# Substitutions in a nanobody against Group-specific protein

The starting design is a 124-residue nanobody (VHH) that sits against helices and an adjoining loop of its target, Group-specific protein. Every structure and outcome here is computed, and none comes from a binding experiment.

Target sequence: MQTVEDYLSFLHTKGFKLSEEAQGFIMFGQGYTGASDGIVNAAIEATIKHQLQFDGSYFVALLERLKEEEITDKKSAKAFMRKLQA

Starting design: QVQLQESGGGLVQAGGSLRLSCTTSGFTFSTSTLSWFRQAPGEEREFVGAIIVRLGLADYADSVKGRFTISRDNAKNTFYLQMNSLKTEDTAVYYCAKKKNPLGSRYNLSNYYWGQGTQVTVSS

Predicted starting complex, target first:
Amino acid sequence: MQTVEDYLSFLHTKGFKLSEEAQGFIMFGQGYTGASDGIVNAAIEATIKHQLQFDGSYFVALLERLKEEEITDKKSAKAFMRKLQA
Amino acid sequence: QVQLQESGGGLVQAGGSLRLSCTTSGFTFSTSTLSWFRQAPGEEREFVGAIIVRLGLADYADSVKGRFTISRDNAKNTFYLQMNSLKTEDTAVYYCAKKKNPLGSRYNLSNYYWGQGTQVTVSS
């Protein structure tokens, strides 16, 4: 169970140093959609896996789609995003 | 029918500035993700930057960060590319574009509606 801050630090240790712009997209997207830290972290991971880098507009679109689908738990979010990316 | 039209291209000296405009119609501007791409002769179209119109949030390719800025004017259904500190490497046809599937890859060129392009030539 990680906060967004903890997850970003973890990514940095794995060589994914997100820019100030990327962090701005993450913070704004979370506030805009009301997504929990778990949902946001799952969406960051899915974005990086799909794009092989952080894509802010893709990330925000994922959060918006999860909100539209009324998905509020991390497990369901991961399953849904896995289906979108298959 | 989705339409995008670029304007403002031209010849400019290195170190100079130029502002491109993209006027749009046929879709809801405020809920779109809109992008700038460019293509130099003999190369693939290259992502320059994108803006989430509703949020006013933009990101950029590494090669243009700090020099280029994307903005929008909701009242005019228009978004802009402000290009500063231009280099000869920036010479290209610039296209504005609208993502078809917001969850598609930004680098999948078939995932966009395209404008006609405007030439930007940066002379030394």

Numbering runs sequentially along each chain and follows no antibody scheme. In the binder's CDR2 loop, Ile52, Leu55, Leu57 and Asp59 cover a patch formed by target Phe25, Phe28, Tyr32, Ser57 and Val60, and binder Arg54 hydrogen-bonds to that tyrosine. In CDR3, Leu103 lies among target Tyr58, Ala61, Leu62 and Leu84, while binder Arg106 and Tyr107 meet the target loop at Asp55 and Gln53. Framework Lys65 forms a salt bridge with target Glu21.

Each mutant is compared with the baseline, meaning the best design so far.

## 1. Pro102Tyr

Problem: Would you expect Pro102Tyr in CDR3 to destabilise the complex?

Solution: Yes, it is likely destabilised. Proline only grazes target Tyr58 and Ala61, and the mutant cannot be placed reliably. Proline's rigid ring may matter for the shape of the loop.

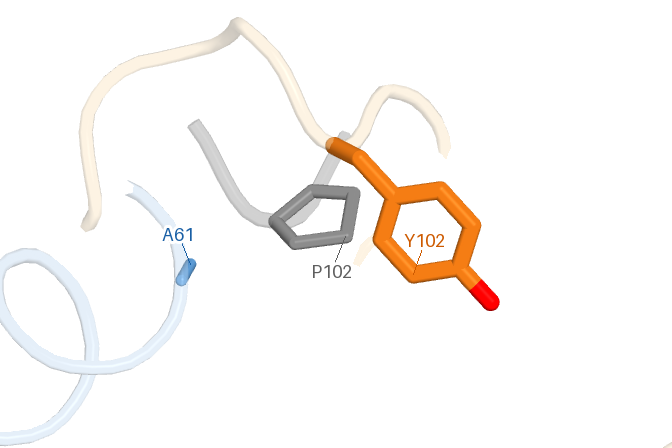
Pro102Tyr laid onto the earlier pose near target Ala61, with the old side chain gray, the new one orange and the target blue. These views use one predicted model apiece and draw its polar contacts as dashes; only those that persist from model to model count as bonds in the text.

## 2. Asp59Phe

Problem: Does Asp59Phe in CDR2 make a stronger binder, a weaker one, or no change?

Solution: A weaker binder is predicted. Aspartate rests on target Phe25, near the like charge of target Asp55. Phenylalanine would remove that repulsion, but no dependable pose emerges to explain the loss.

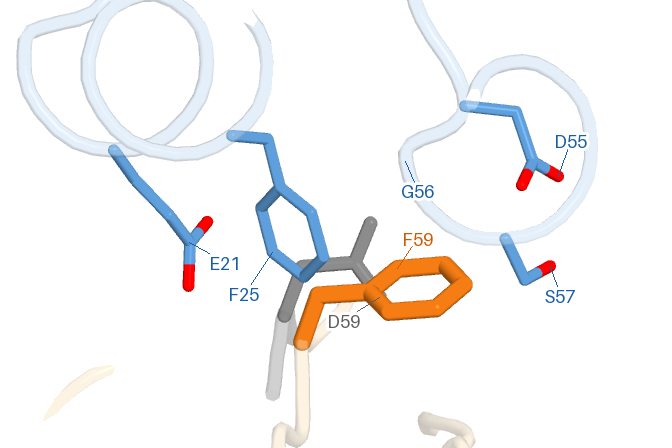
Asp59Phe with target Glu21, Phe25 and Asp55.

## 3. Arg106Ala

Problem: Is Arg106Ala in CDR3 harmful or helpful to the complex?

Solution: Harmful, by prediction. Arginine lies against target Asp55 and forms a salt bridge with it. The mutant's placement is uncertain, but alanine has neither the reach nor the charge for that pairing.

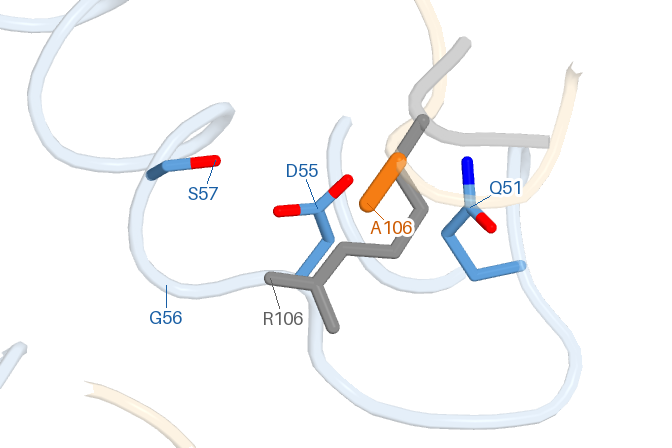
Arg106Ala with target Gln51, Asp55, Gly56 and Ser57.

## 4. Leu103Tyr

Problem: Does the nanobody bind better with Leu103Tyr in CDR3?

Solution: No, predicted binding is worse. Leucine nestles among target Tyr58, Ala61, Leu62 and Leu84, whereas the mutant has no clear binding mode. Tyrosine may be too bulky for this largely hydrophobic pocket.

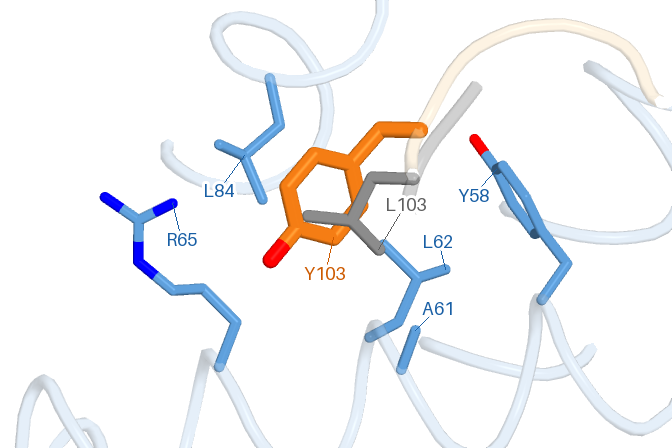
Leu103Tyr with target Tyr58, Ala61, Leu62, Arg65 and Leu84.

## 5. Tyr107Arg

Problem: Would you expect Tyr107Arg in CDR3 to destabilise the complex?

Solution: No, predicted stability stays about the same. Tyrosine touches and hydrogen-bonds to target Gln53, while arginine leans on target Leu52. One contact may offset the other, and the baseline keeps tyrosine.

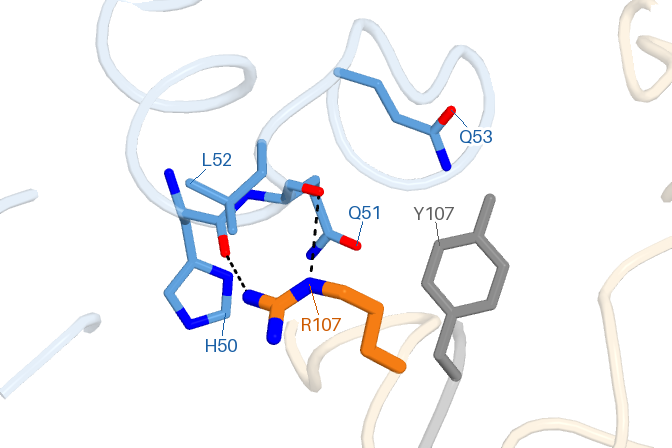
Tyr107Arg with target His50, Gln51, Leu52 and Gln53.

## 6. Asn111Asp

Problem: Where does Asn111Asp in CDR3 belong: stronger binder, weaker binder, or no change?

Solution: Weaker, as modelled. Asparagine has no lasting contact with the target and the charged mutant's pose is unresolved, so contacts do not explain the result.

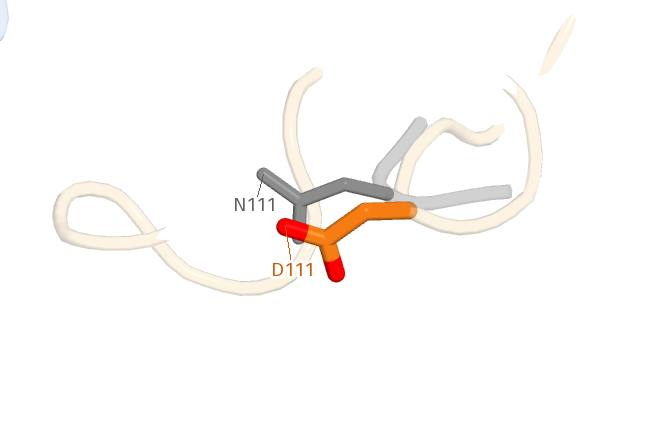
Asn111Asp, with no target residue close enough to draw.

## 7. Leu55Pro

Problem: Is Leu55Pro in CDR2 harmful or helpful?

Solution: It is predicted to be very helpful and enters the baseline. Leucine touches target Phe28 and Tyr32, while proline keeps only Phe28. Contacts alone cannot account for the gain; proline's restricted backbone may favor a loop shape that fits.

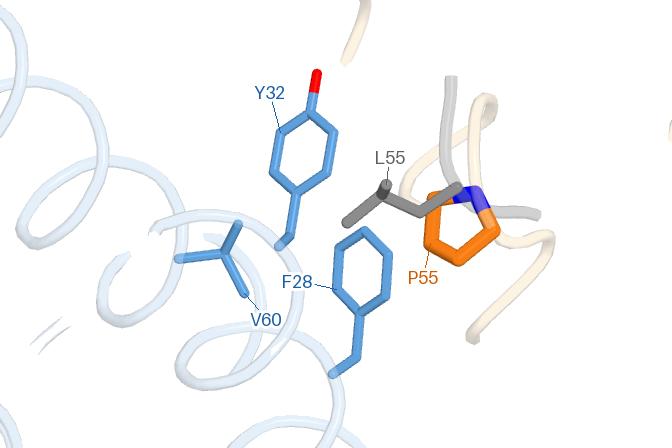
Leu55Pro with target Phe28, Tyr32 and Val60.

## 8. Pro55Met

Problem: Does the nanobody bind better with Pro55Met?

Solution: No, predicted binding is far worse. Proline sits against target Phe28, but with methionine no trustworthy pose appears. Methionine, like leucine, may leave the loop too flexible.

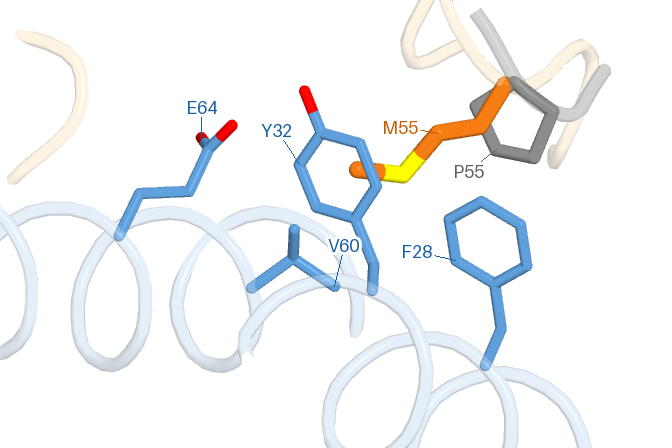
Pro55Met with target Phe28, Tyr32, Val60 and Glu64.

## 9. Ile52Ser

Problem: Would you expect Ile52Ser in CDR2 to destabilise the complex?

Solution: No, computed stability is about the same, and isoleucine stays. The smaller serine keeps target Phe25 but gives up Ser57 and Val60. Binder Arg54 gains contact with target Phe28, which may compensate.

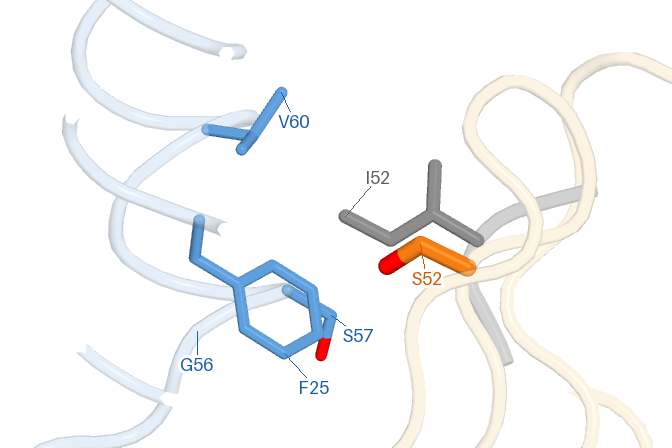
Ile52Ser with target Phe25, Gly56, Ser57 and Val60.

## 10. Thr33Val

Problem: Which bin takes Thr33Val in CDR1: stronger, weaker, or no change?

Solution: Essentially no change is predicted, so threonine remains. These similarly shaped side chains both touch target Ser57, suggesting that the hydroxyl is dispensable. A new hydrogen bond from binder Asp59 to the backbone of target Gly56 brings no evident benefit.

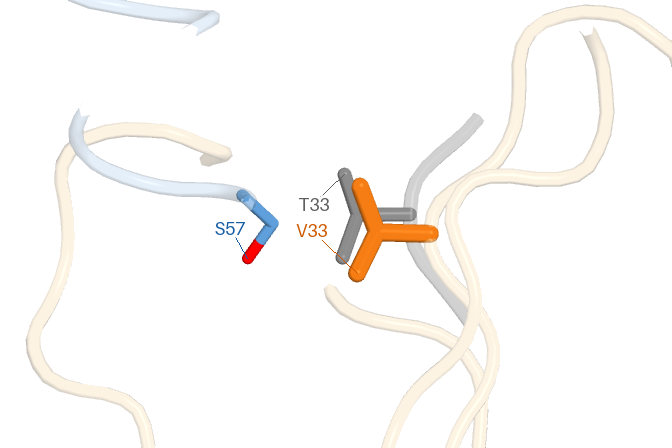
Thr33Val beside target Ser57.

## 11. Arg106Phe

Problem: Is Arg106Phe harmful or helpful?

Solution: It is predicted to be very harmful. Phenylalanine touches target Gln51, Gln53 and Asp55 and adds a backbone hydrogen bond to Gln51, but the salt bridge disappears. Binder Ile52 also loses target Ser57, and binder Asp59 trades one like-charged neighbour, target Asp55, for another, Glu21. Together with the alanine mutant, this suggests that the positive charge matters more than extra packing.

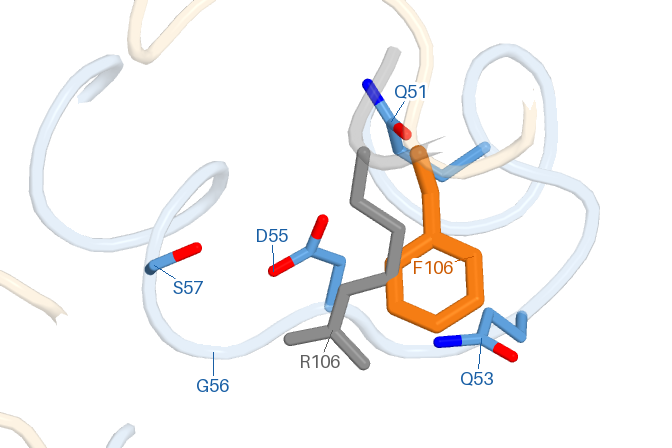
Arg106Phe with target Gln51, Gln53 and Asp55.

## 12. Asn101Asp

Problem: Does the nanobody bind better with Asn101Asp in CDR3?

Solution: Yes, predicted binding is better, and Asp101 joins Pro55 in the baseline. Neither side chain contacts the target consistently, so the cause is uncertain. Longer-range attraction to target Arg65 is one possibility.

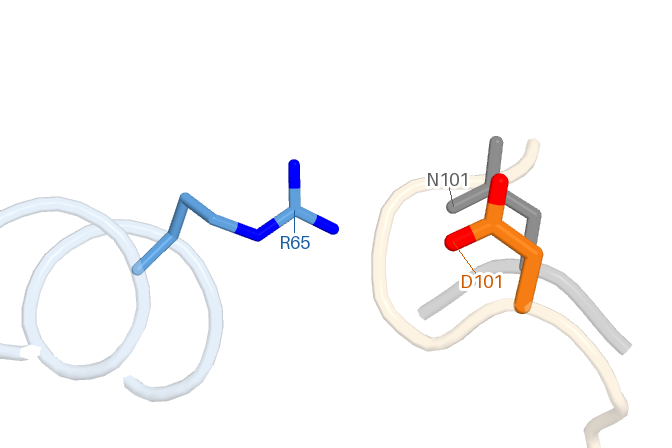
Asn101Asp with target Arg65.

## 13. Pro55Tyr

Problem: Would you expect Pro55Tyr to destabilise the complex?

Solution: Yes, it is likely destabilised. Tyrosine keeps target Phe28, reaches Val60 and hydrogen-bonds to Glu64. Binder Lys99 gains a salt bridge to target Asp55, while binder Arg54 stops packing against target Tyr32. The added contacts apparently cannot repay that loss and the loss of proline's rigidity.

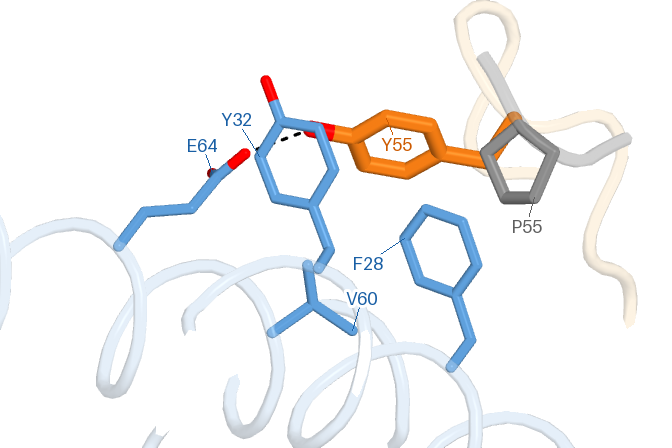
Pro55Tyr with target Phe28, Tyr32, Val60 and Glu64.

## 14. Asp59Ser

Problem: Does Asp59Ser give a stronger binder, a weaker one, or no change?

Solution: A weaker binder is expected. Serine retains target Phe25, adds Glu21 and avoids repulsion from Asp55, so these contacts leave the loss unexplained. Since phenylalanine also fares worse, aspartate's carboxylate may have a useful role.

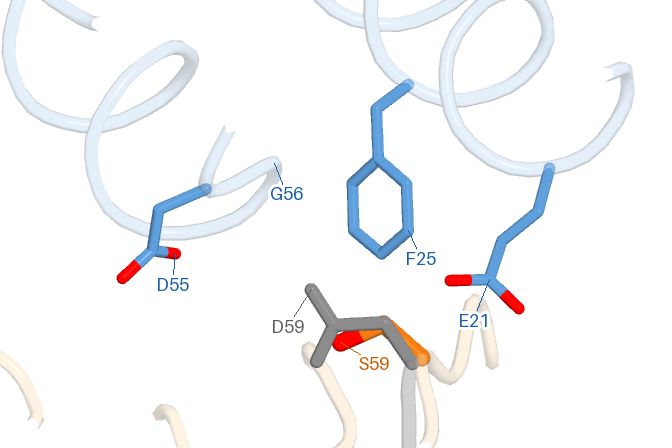
Asp59Ser with target Glu21, Phe25, Asp55 and Gly56.

## 15. Leu103Phe

Problem: Is Leu103Phe harmful or helpful?

Solution: Very harmful, as modelled. In this baseline leucine contacts target Tyr58, Ala61, Leu62, Arg65 and Leu84, while the mutant cannot be positioned with confidence. Tyrosine also loses here, which suggests that aromatic rings suit the pocket poorly.

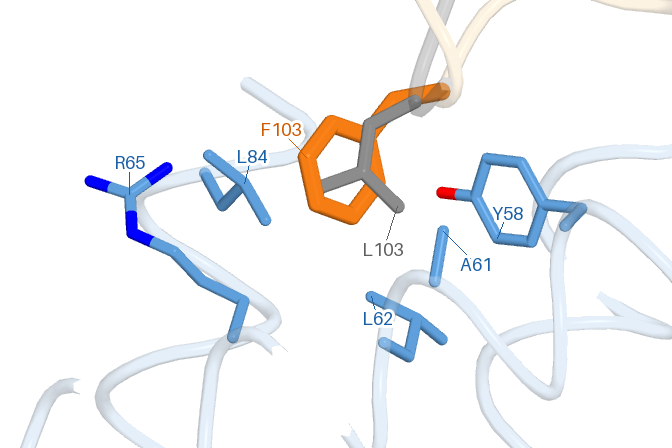
Leu103Phe with target Tyr58, Ala61, Leu62, Arg65 and Leu84.

## 16. Asp101Gln

Problem: Does the nanobody bind better with Asp101Gln?

Solution: No, predicted binding is far worse. Neither residue has a persistent target contact to explain it. Aspartate outperforms both neutral amides, asparagine and glutamine, so its negative charge may be what counts.

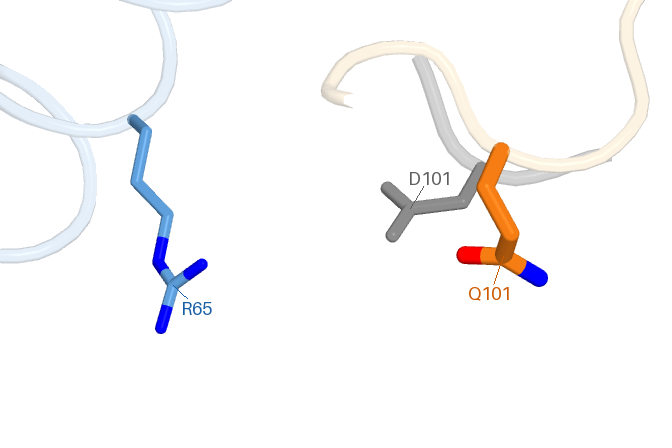
Asp101Gln with target Arg65.

## 17. Ile52Leu

Problem: Would you expect Ile52Leu to destabilise the complex?

Solution: No, it is predicted to be far more stable, and the substitution is carried forward. Leucine keeps target Phe25, Ser57 and Val60 and also reaches Phe28, perhaps because it branches farther from the backbone. Binder Lys99 gains a salt bridge with target Asp55 too, although Pro55Tyr shows that this bridge does not guarantee improvement.

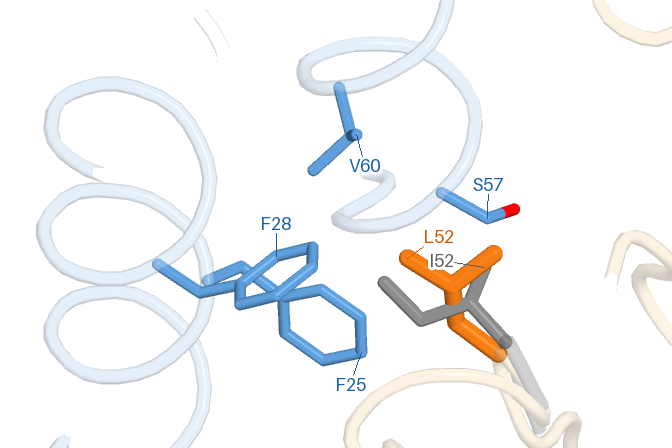
Ile52Leu with target Phe25, Phe28, Ser57 and Val60.

## 18. Leu103Phe

Problem: With Leu52 now in the binder, does Leu103Phe make it stronger, weaker, or no different?

Solution: Weaker, by prediction. This time phenylalanine has a defined pose and touches the same target residues as leucine. Those contacts do not explain the loss, but a flat ring may fit among them less snugly.

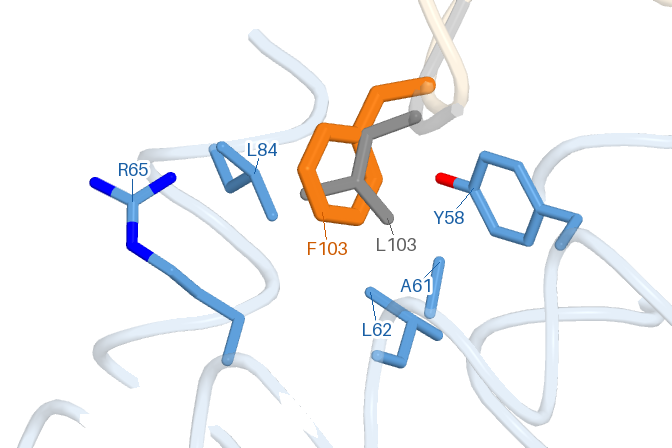
Leu103Phe among target Tyr58, Ala61, Leu62, Arg65 and Leu84.

## 19. Tyr107Trp

Problem: Does the nanobody bind better with Tyr107Trp?

Solution: No, computed binding is worse. Tryptophan lies against target Gln51 and Gln53 but lacks tyrosine's hydrogen bond to Gln53. Arginine gives up that bond without evident cost on an earlier baseline, so tryptophan's rigid bulk may be the difficulty.

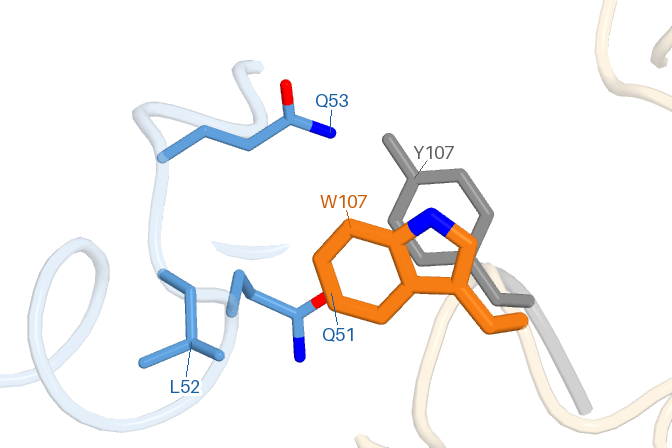
Tyr107Trp with target Gln51, Leu52 and Gln53.

## What this target wants from a binder

The best design carries Ile52Leu, Leu55Pro and Asn101Asp. It is predicted to bind far better than the starting design, and its interface is modelled with confidence.

Final design: QVQLQESGGGLVQAGGSLRLSCTTSGFTFSTSTLSWFRQAPGEEREFVGAILVRPGLADYADSVKGRFTISRDNAKNTFYLQMNSLKTEDTAVYYCAKKKDPLGSRYNLSNYYWGQGTQVTVSS

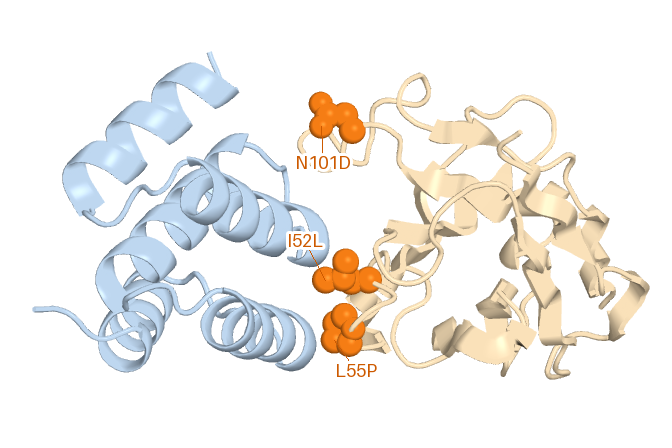
The final complex, with the target pale blue, the binder pale orange and the side chains that differ from the start as orange spheres.

On the aromatic patch around target Phe25, Phe28 and Tyr32, the predictions favor leucine at binder position 52 and proline at 55, alongside Arg54 and Leu57, which go untested. They also favor keeping binder Asp59, which in the final model hydrogen-bonds to the backbone of target Gly56 despite a like charge nearby.

In CDR3, they favor aliphatic Leu103 in the hydrophobic pocket and positively charged Arg106, joined by Lys99, against target Asp55. Binder Tyr107 supplies a hydrogen bond to target Gln53, though arginine is tolerated in its place. Binder Asp101, Pro102 and Asn111 are preferred to the alternatives tried, even with little or no direct contact.

The predictions argue against aromatic rings at binder positions 103 and 106, tryptophan at 107, and replacing Pro55 or removing the charge at 59, 101 or 106. On this surface, a mutant that touches more of the target is not necessarily predicted to bind better.